Engineer: The target is a response regulator domain-containing protein from Hyphomicrobiales: MERPRINGASRTEISPDLSSRERECILWVARGKSSWDIGHILGISDNTVNFHIKNAMRKLEVSSRTVAAVKALNSGIIEL

The starting antibody Fv is: VH: EVQLVQSGAEVKKPGSSVKVSCKASGYTFTDYNMHWVRQAPGQSLEWIGYIKPKTGKTDYNQKFKNRATLTVDNPTNTAYMELSSLRSEDTAFYYCVNLYLMTYYWGQGTLVTVSS VL: DIQLTQSPSTLSASVGDRVTITCRASESLRKSHSAGLTWFQQKPGKAPKLLMYALDYPGSGVPSRFSGSGSGTEFTLTISSLQPDDFATYYCQQNDGGVWSFGQGTKVEVK

Analyst: All structures and effects on binding here come from computation, not measurement.

Engineer: Numbering each chain sequentially, with H: for heavy and L: for light, what does L:Ala35His in CDR-L1 do?

Analyst: It is predicted to destabilize the complex, so the starting sequence remains the working design. The alanine rests against target Asp37 and Ile41, whereas the histidine cannot be placed reliably. A rigid, polar ring may fit poorly there, but no new contacts are available to confirm that.

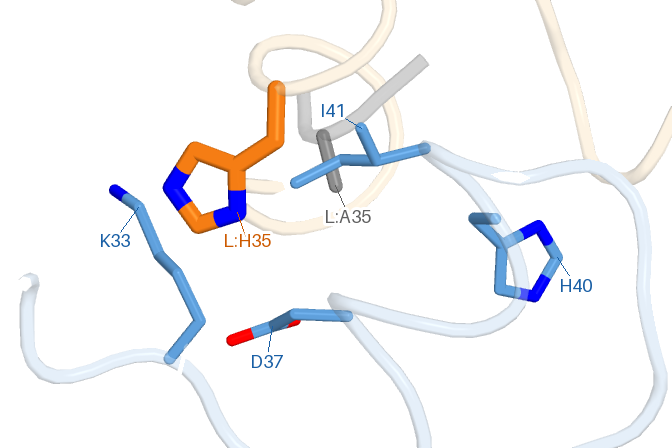
L:Ala35His beside target Lys33, Asp37, His40 and Ile41, with the old side chain gray, the new one orange and target residues blue. Only one of the repeated predictions is pictured each time, with dashes for its possible hydrogen bonds; the text follows the consensus of the predictions, so the two can differ.

Engineer: What about L:Gly97Asn in CDR-L3?

Analyst: Predicted affinity is about the same, and glycine stays. Glycine only grazes target Gly39, His40 and Gly43. Asparagine also reaches Ile44 and Ser45, but just as lightly, so it seems to add no firm hold. Elsewhere, H:Leu101 loses its packing against target Ser20, as does L:Ala35 against Ile41.

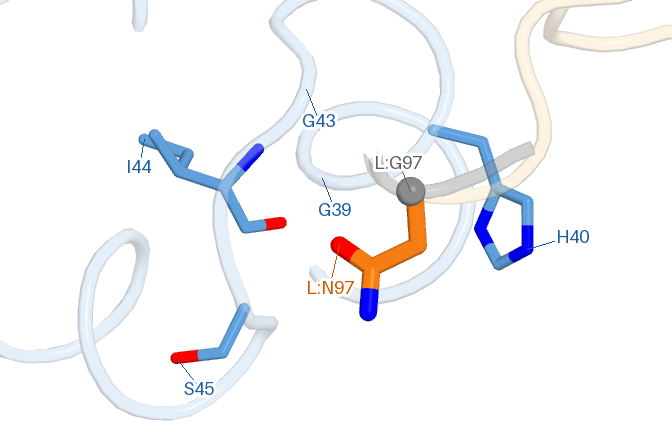
L:Gly97Asn with target Gly39, His40, Gly43, Ile44 and Ser45.

Engineer: How does the mutant combining H:Tyr32Asn in CDR-H1 and L:Asp96Asn in CDR-L3 fare?

Analyst: It is less likely to bind, by the model, and neither mutation is kept. H:Tyr32 lies against target Arg21 and Glu24 and hydrogen-bonds to the glutamate, while L:Asp96 hydrogen-bonds to target His40. The positions of both asparagines are uncertain. Losing either the aromatic ring or the negative charge could matter, and this pair cannot separate them.

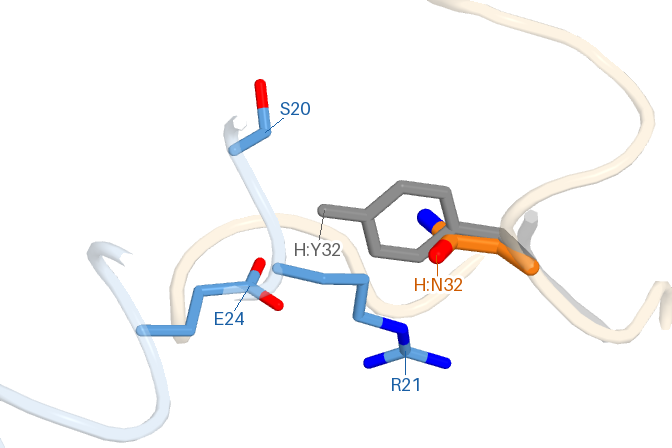
H:Tyr32Asn laid onto the earlier design's pose, near target Ser20, Arg21 and Glu24.

Engineer: And H:Leu99Ile with H:Met102Thr, both in CDR-H3?

Analyst: That is expected to be a weaker binder, so the working design is unchanged. H:Leu99 brushes target Ile41 and Leu42, and H:Met102 nestles against target Glu24, Leu27 and Trp28. Neither replacement has a dependable modelled position. Threonine may be too short to cover methionine's patch, or branching close to the backbone may disturb the loop at either site.

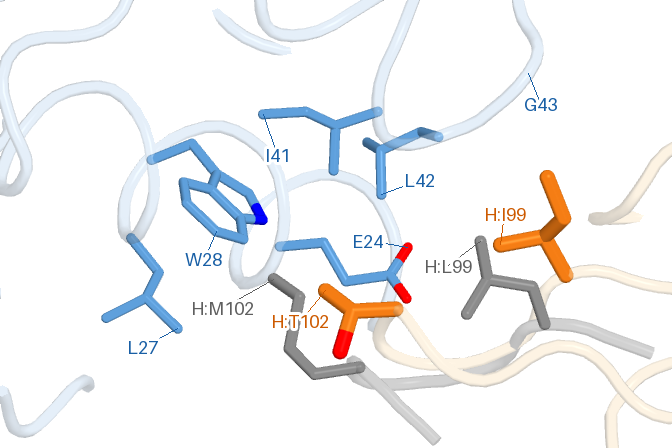
H:Leu99Ile and H:Met102Thr with target Glu24, Leu27, Trp28, Ile41 and Leu42.

Engineer: What happens with H:Asn33Asp in CDR-H1?

Analyst: The complex is predicted to be about as stable as before, and asparagine is retained. It hydrogen-bonds to the backbone of target Gly43, while aspartate, whose charged side chain has no hydrogen to donate, merely skims that residue. This suggests the bond contributes little.

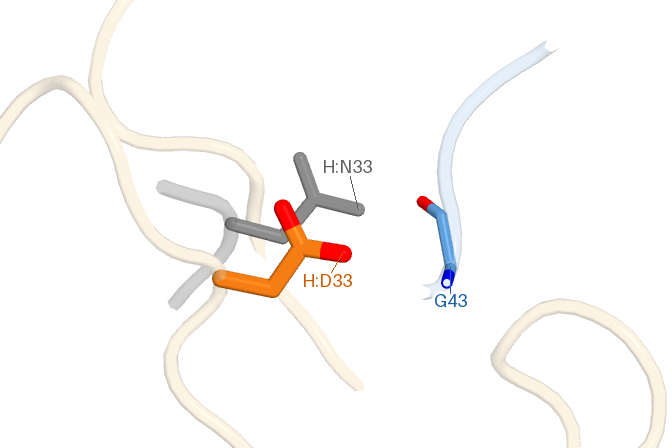
H:Asn33Asp next to target Gly43.

Engineer: What does H:Met102Trp do in CDR-H3?

Analyst: Predicted affinity is lower, so methionine stays. The model cannot settle where tryptophan goes, leaving it unclear what replaces the contacts with target Glu24, Leu27 and Trp28. A flexible chain may follow this helix surface better than a bulky, rigid ring.

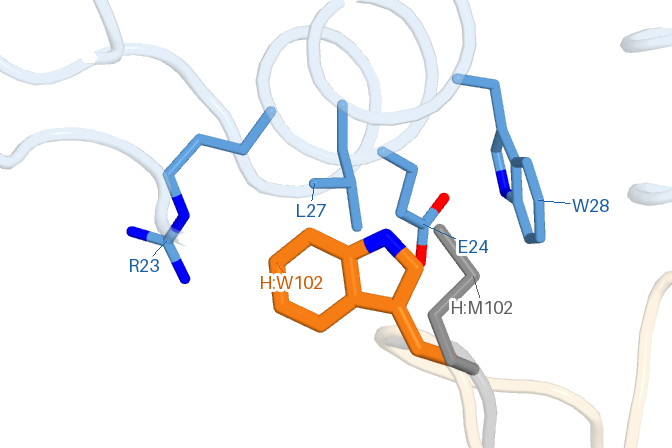
H:Met102Trp with target Arg23, Glu24, Leu27 and Trp28.

Engineer: How about L:Gly97Arg in CDR-L3?

Analyst: This mutant is expected to be a much stronger binder and becomes the working design. Where glycine hardly meets the target, arginine lies along Trp36, Gly39, His40 and Ile44. Its length probably provides the close fit that asparagine lacks. L:His33 also gains packing and a hydrogen bond with target Trp36, and H:Tyr32 settles against target Ser20.

The gain comes despite lost hydrogen bonds from H:Asn33 to target Gly43 and from L:Tyr53 to target Arg31, and lost packing between H:Leu101 and target Ser20.

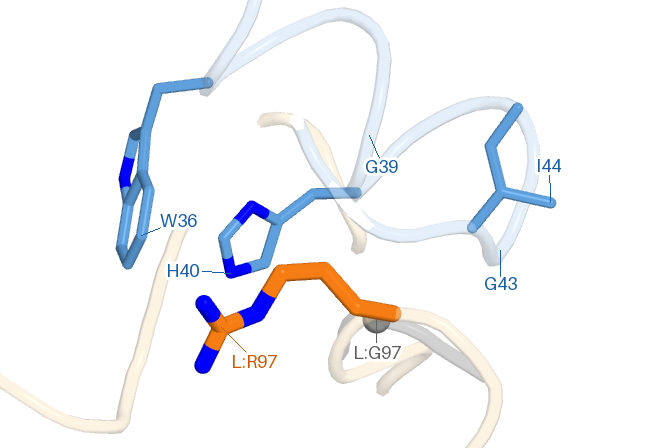
L:Gly97Arg with target Trp36, Gly39, His40, Gly43 and Ile44.

Engineer: What comes of L:Ala35Met in CDR-L1?

Analyst: It is predicted to stabilize the complex and joins the working design. Methionine keeps alanine's contacts with target Asp37 and Ile41 and extends to Lys33, although L:Ala54 no longer rests on target Trp28. A flexible, nonpolar chain can plausibly lie against both the isoleucine and the lysine's hydrocarbon stem in a way that histidine cannot.

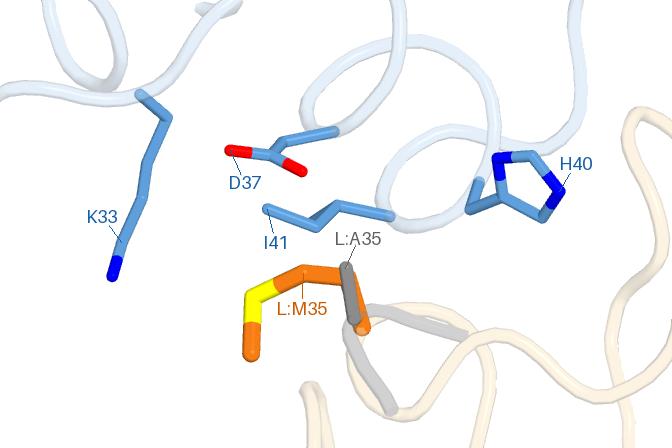
L:Ala35Met with target Lys33, Asp37, His40 and Ile41.

Engineer: And L:Tyr57Lys in CDR-L2?

Analyst: By the model, it is far less likely to bind, so tyrosine stays. The tyrosine ring sits against target Trp28 and Arg31, while the lysine has no reliable placement. A likely explanation is that the mutation removes a flat surface suited to both residues and brings a positive charge near the arginine.

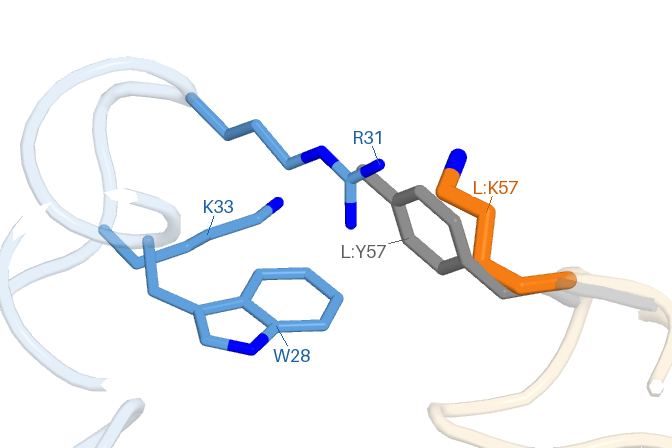
L:Tyr57Lys laid onto the earlier design's pose, near target Trp28, Arg31 and Lys33.

Engineer: Back in CDR-L1, what does L:Met35Lys do?

Analyst: A weaker binder is expected, and the working design keeps methionine. Both side chains meet target Lys33, Asp37 and Ile41, so the contacts alone do not explain the difference. Lysine might seem a natural partner for Asp37, but putting a charge beside Lys33 and nonpolar Ile41 may cost more than it returns.

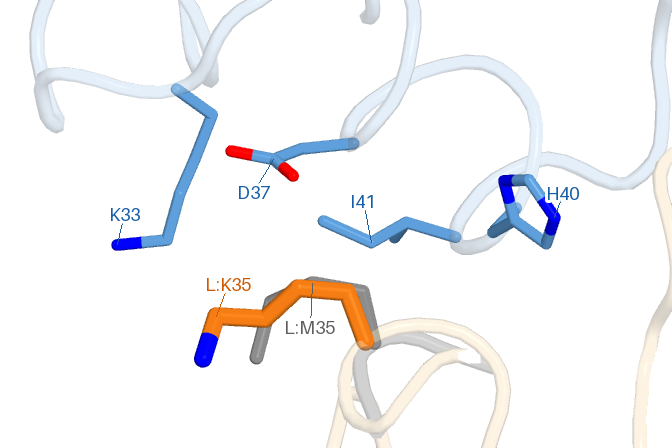
L:Met35Lys with target Lys33, Asp37, His40 and Ile41.

Engineer: What about H:Asp31Leu in CDR-H1 together with H:Leu101Asn in CDR-H3?

Analyst: The pair is predicted to destabilize the complex and is not carried forward. At H:31, the backbone hydrogen bond to target Arg21 gives way to glancing contact with Ser19, Ser20 and Arg21. H:Asn101 keeps the backbone bond to target Glu24 but loses leucine's packing there. At target Ser20, H:Tyr100 loses its hydrogen bond and H:Tyr32 trades packing for one. The hold on this helix seems looser, though either mutation could be responsible.

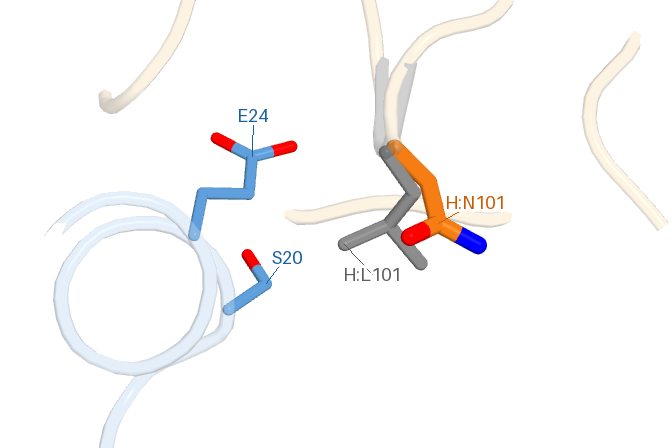
H:Leu101Asn with target Ser20 and Glu24.

Engineer: How does H:Leu101Lys fare in that same CDR-H3 position?

Analyst: Predicted affinity is much lower, so leucine stays. Lysine preserves both the backbone hydrogen bond and the packing with target Glu24, leaving the drop unexplained by contacts. Partly burying a positive charge near the target's arginines may be costly, even with a glutamate close by.

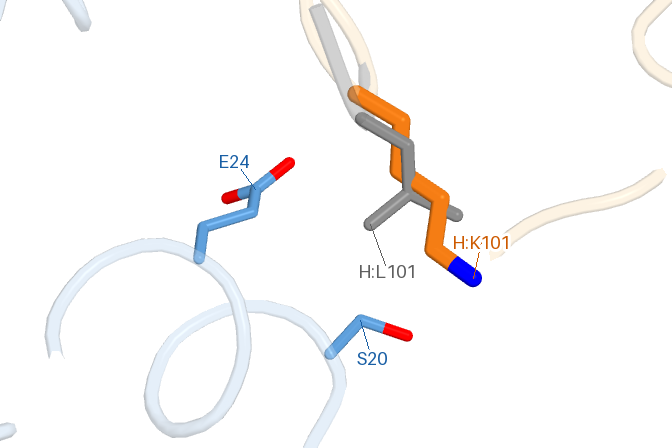
H:Leu101Lys with target Ser20 and Glu24.

Engineer: What is the effect of the framework mutation L:Tyr53Val?

Analyst: It is predicted to destabilize the complex greatly, and tyrosine is retained. Valine still touches target Trp28, L:Ala54 regains contact with that residue, and L:Tyr57 gains a hydrogen bond to target Arg31. Those changes do not account for the result. Perhaps a small branched side chain covers the tryptophan much less fully than an aromatic ring does.

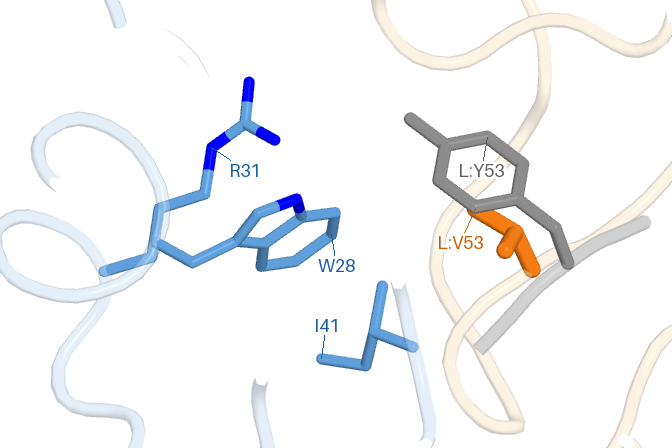
L:Tyr53Val with target Trp28, Arg31 and Ile41.

Engineer: And H:Lys52Asp in CDR-H2 with H:Leu101Phe in CDR-H3?

Analyst: Predicted affinity is higher, and both mutations enter the working design. Phenylalanine keeps leucine's backbone bond and packing with target Glu24 and spreads onto Ser20 and Arg23, while H:Tyr32 loses a hydrogen bond to the backbone of target Arg21. Neither residue at H:52 contacts the target consistently. The broader ring is a plausible source of the gain, but the charge reversal could act at a distance, so neither earns the credit alone.

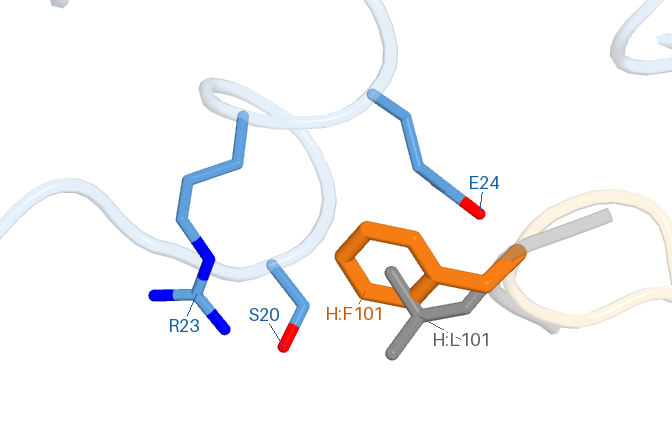
H:Leu101Phe with target Ser20, Arg23 and Glu24.

Engineer: What happens with L:Gly36Thr in CDR-L1 plus L:Arg97Phe in CDR-L3?

Analyst: This mutant is expected to be a far weaker binder, and neither mutation is kept. Threonine presses against target His40, which glycine only brushes. Phenylalanine retains arginine's contacts with target Trp36, Gly39 and His40 but loses Ile44.

Elsewhere, H:Met102, L:Ser32 and L:Ala54 gain packing against target Leu27, Asp37 and Trp28, respectively. H:Tyr32 and H:Phe101 lose theirs against target Ser20, as does L:His33 against Trp36. Arginine's reach or charge may be missed, or threonine's added bulk may shift the interface.

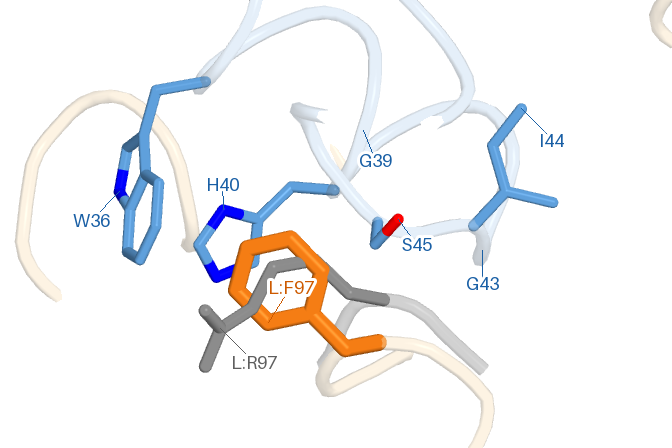
L:Arg97Phe with target Trp36, Gly39, His40, Gly43, Ile44 and Ser45.

Engineer: Which design comes out best overall?

Analyst: The one carrying L:Gly97Arg, L:Ala35Met, H:Lys52Asp and H:Leu101Phe. Its predicted affinity is much higher than that of the starting design, and its interface is modelled with confidence. Its sequence is: VH: EVQLVQSGAEVKKPGSSVKVSCKASGYTFTDYNMHWVRQAPGQSLEWIGYIDPKTGKTDYNQKFKNRATLTVDNPTNTAYMELSSLRSEDTAFYYCVNLYFMTYYWGQGTLVTVSS VL: DIQLTQSPSTLSASVGDRVTITCRASESLRKSHSMGLTWFQQKPGKAPKLLMYALDYPGSGVPSRFSGSGSGTEFTLTISSLQPDDFATYYCQQNDRGVWSFGQGTKVEVK

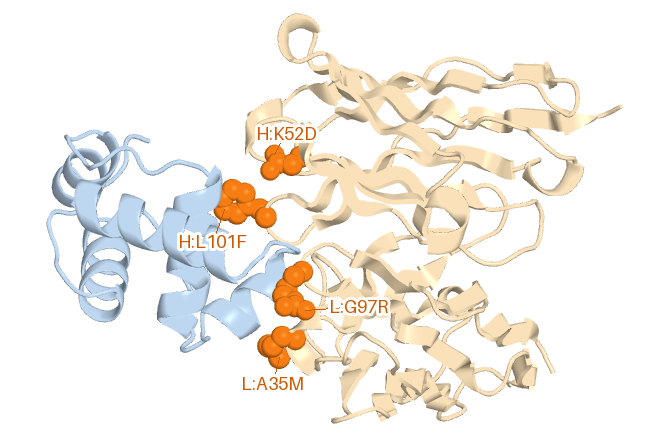
The whole final complex, with the target pale blue, the binder pale orange and side chains that differ from the start as orange spheres.

Engineer: So what does this target want from a binder?

Analyst: The predictions favor long side chains along the target's Lys33 to Ile44 stretch: above all arginine at L:97, which spans from Trp36 to Ile44, and then nonpolar methionine at L:35. Around them, L:His33 and L:Asp96 hydrogen-bond to target Asp37 and His40, and L:Gly98 makes a backbone bond with target Gly43.

Around target Trp28, they favor keeping the aromatic rings of L:Tyr53 and L:Tyr57 and the flexible H:Met102. The target's Ser20 to Glu24 stretch is held by H:Tyr32, H:Tyr100, the backbone of H:Asp31 and a large nonpolar residue at H:101. Phenylalanine is favored there, although the evidence comes only in combination with H:Asp52.

The predictions argue against lysine at H:101, L:35 or L:57, histidine at L:35, tryptophan at H:102 and valine at L:53. Several of these touch the same target residues as the side chains they replace, so size and charge appear to matter even where a contact survives.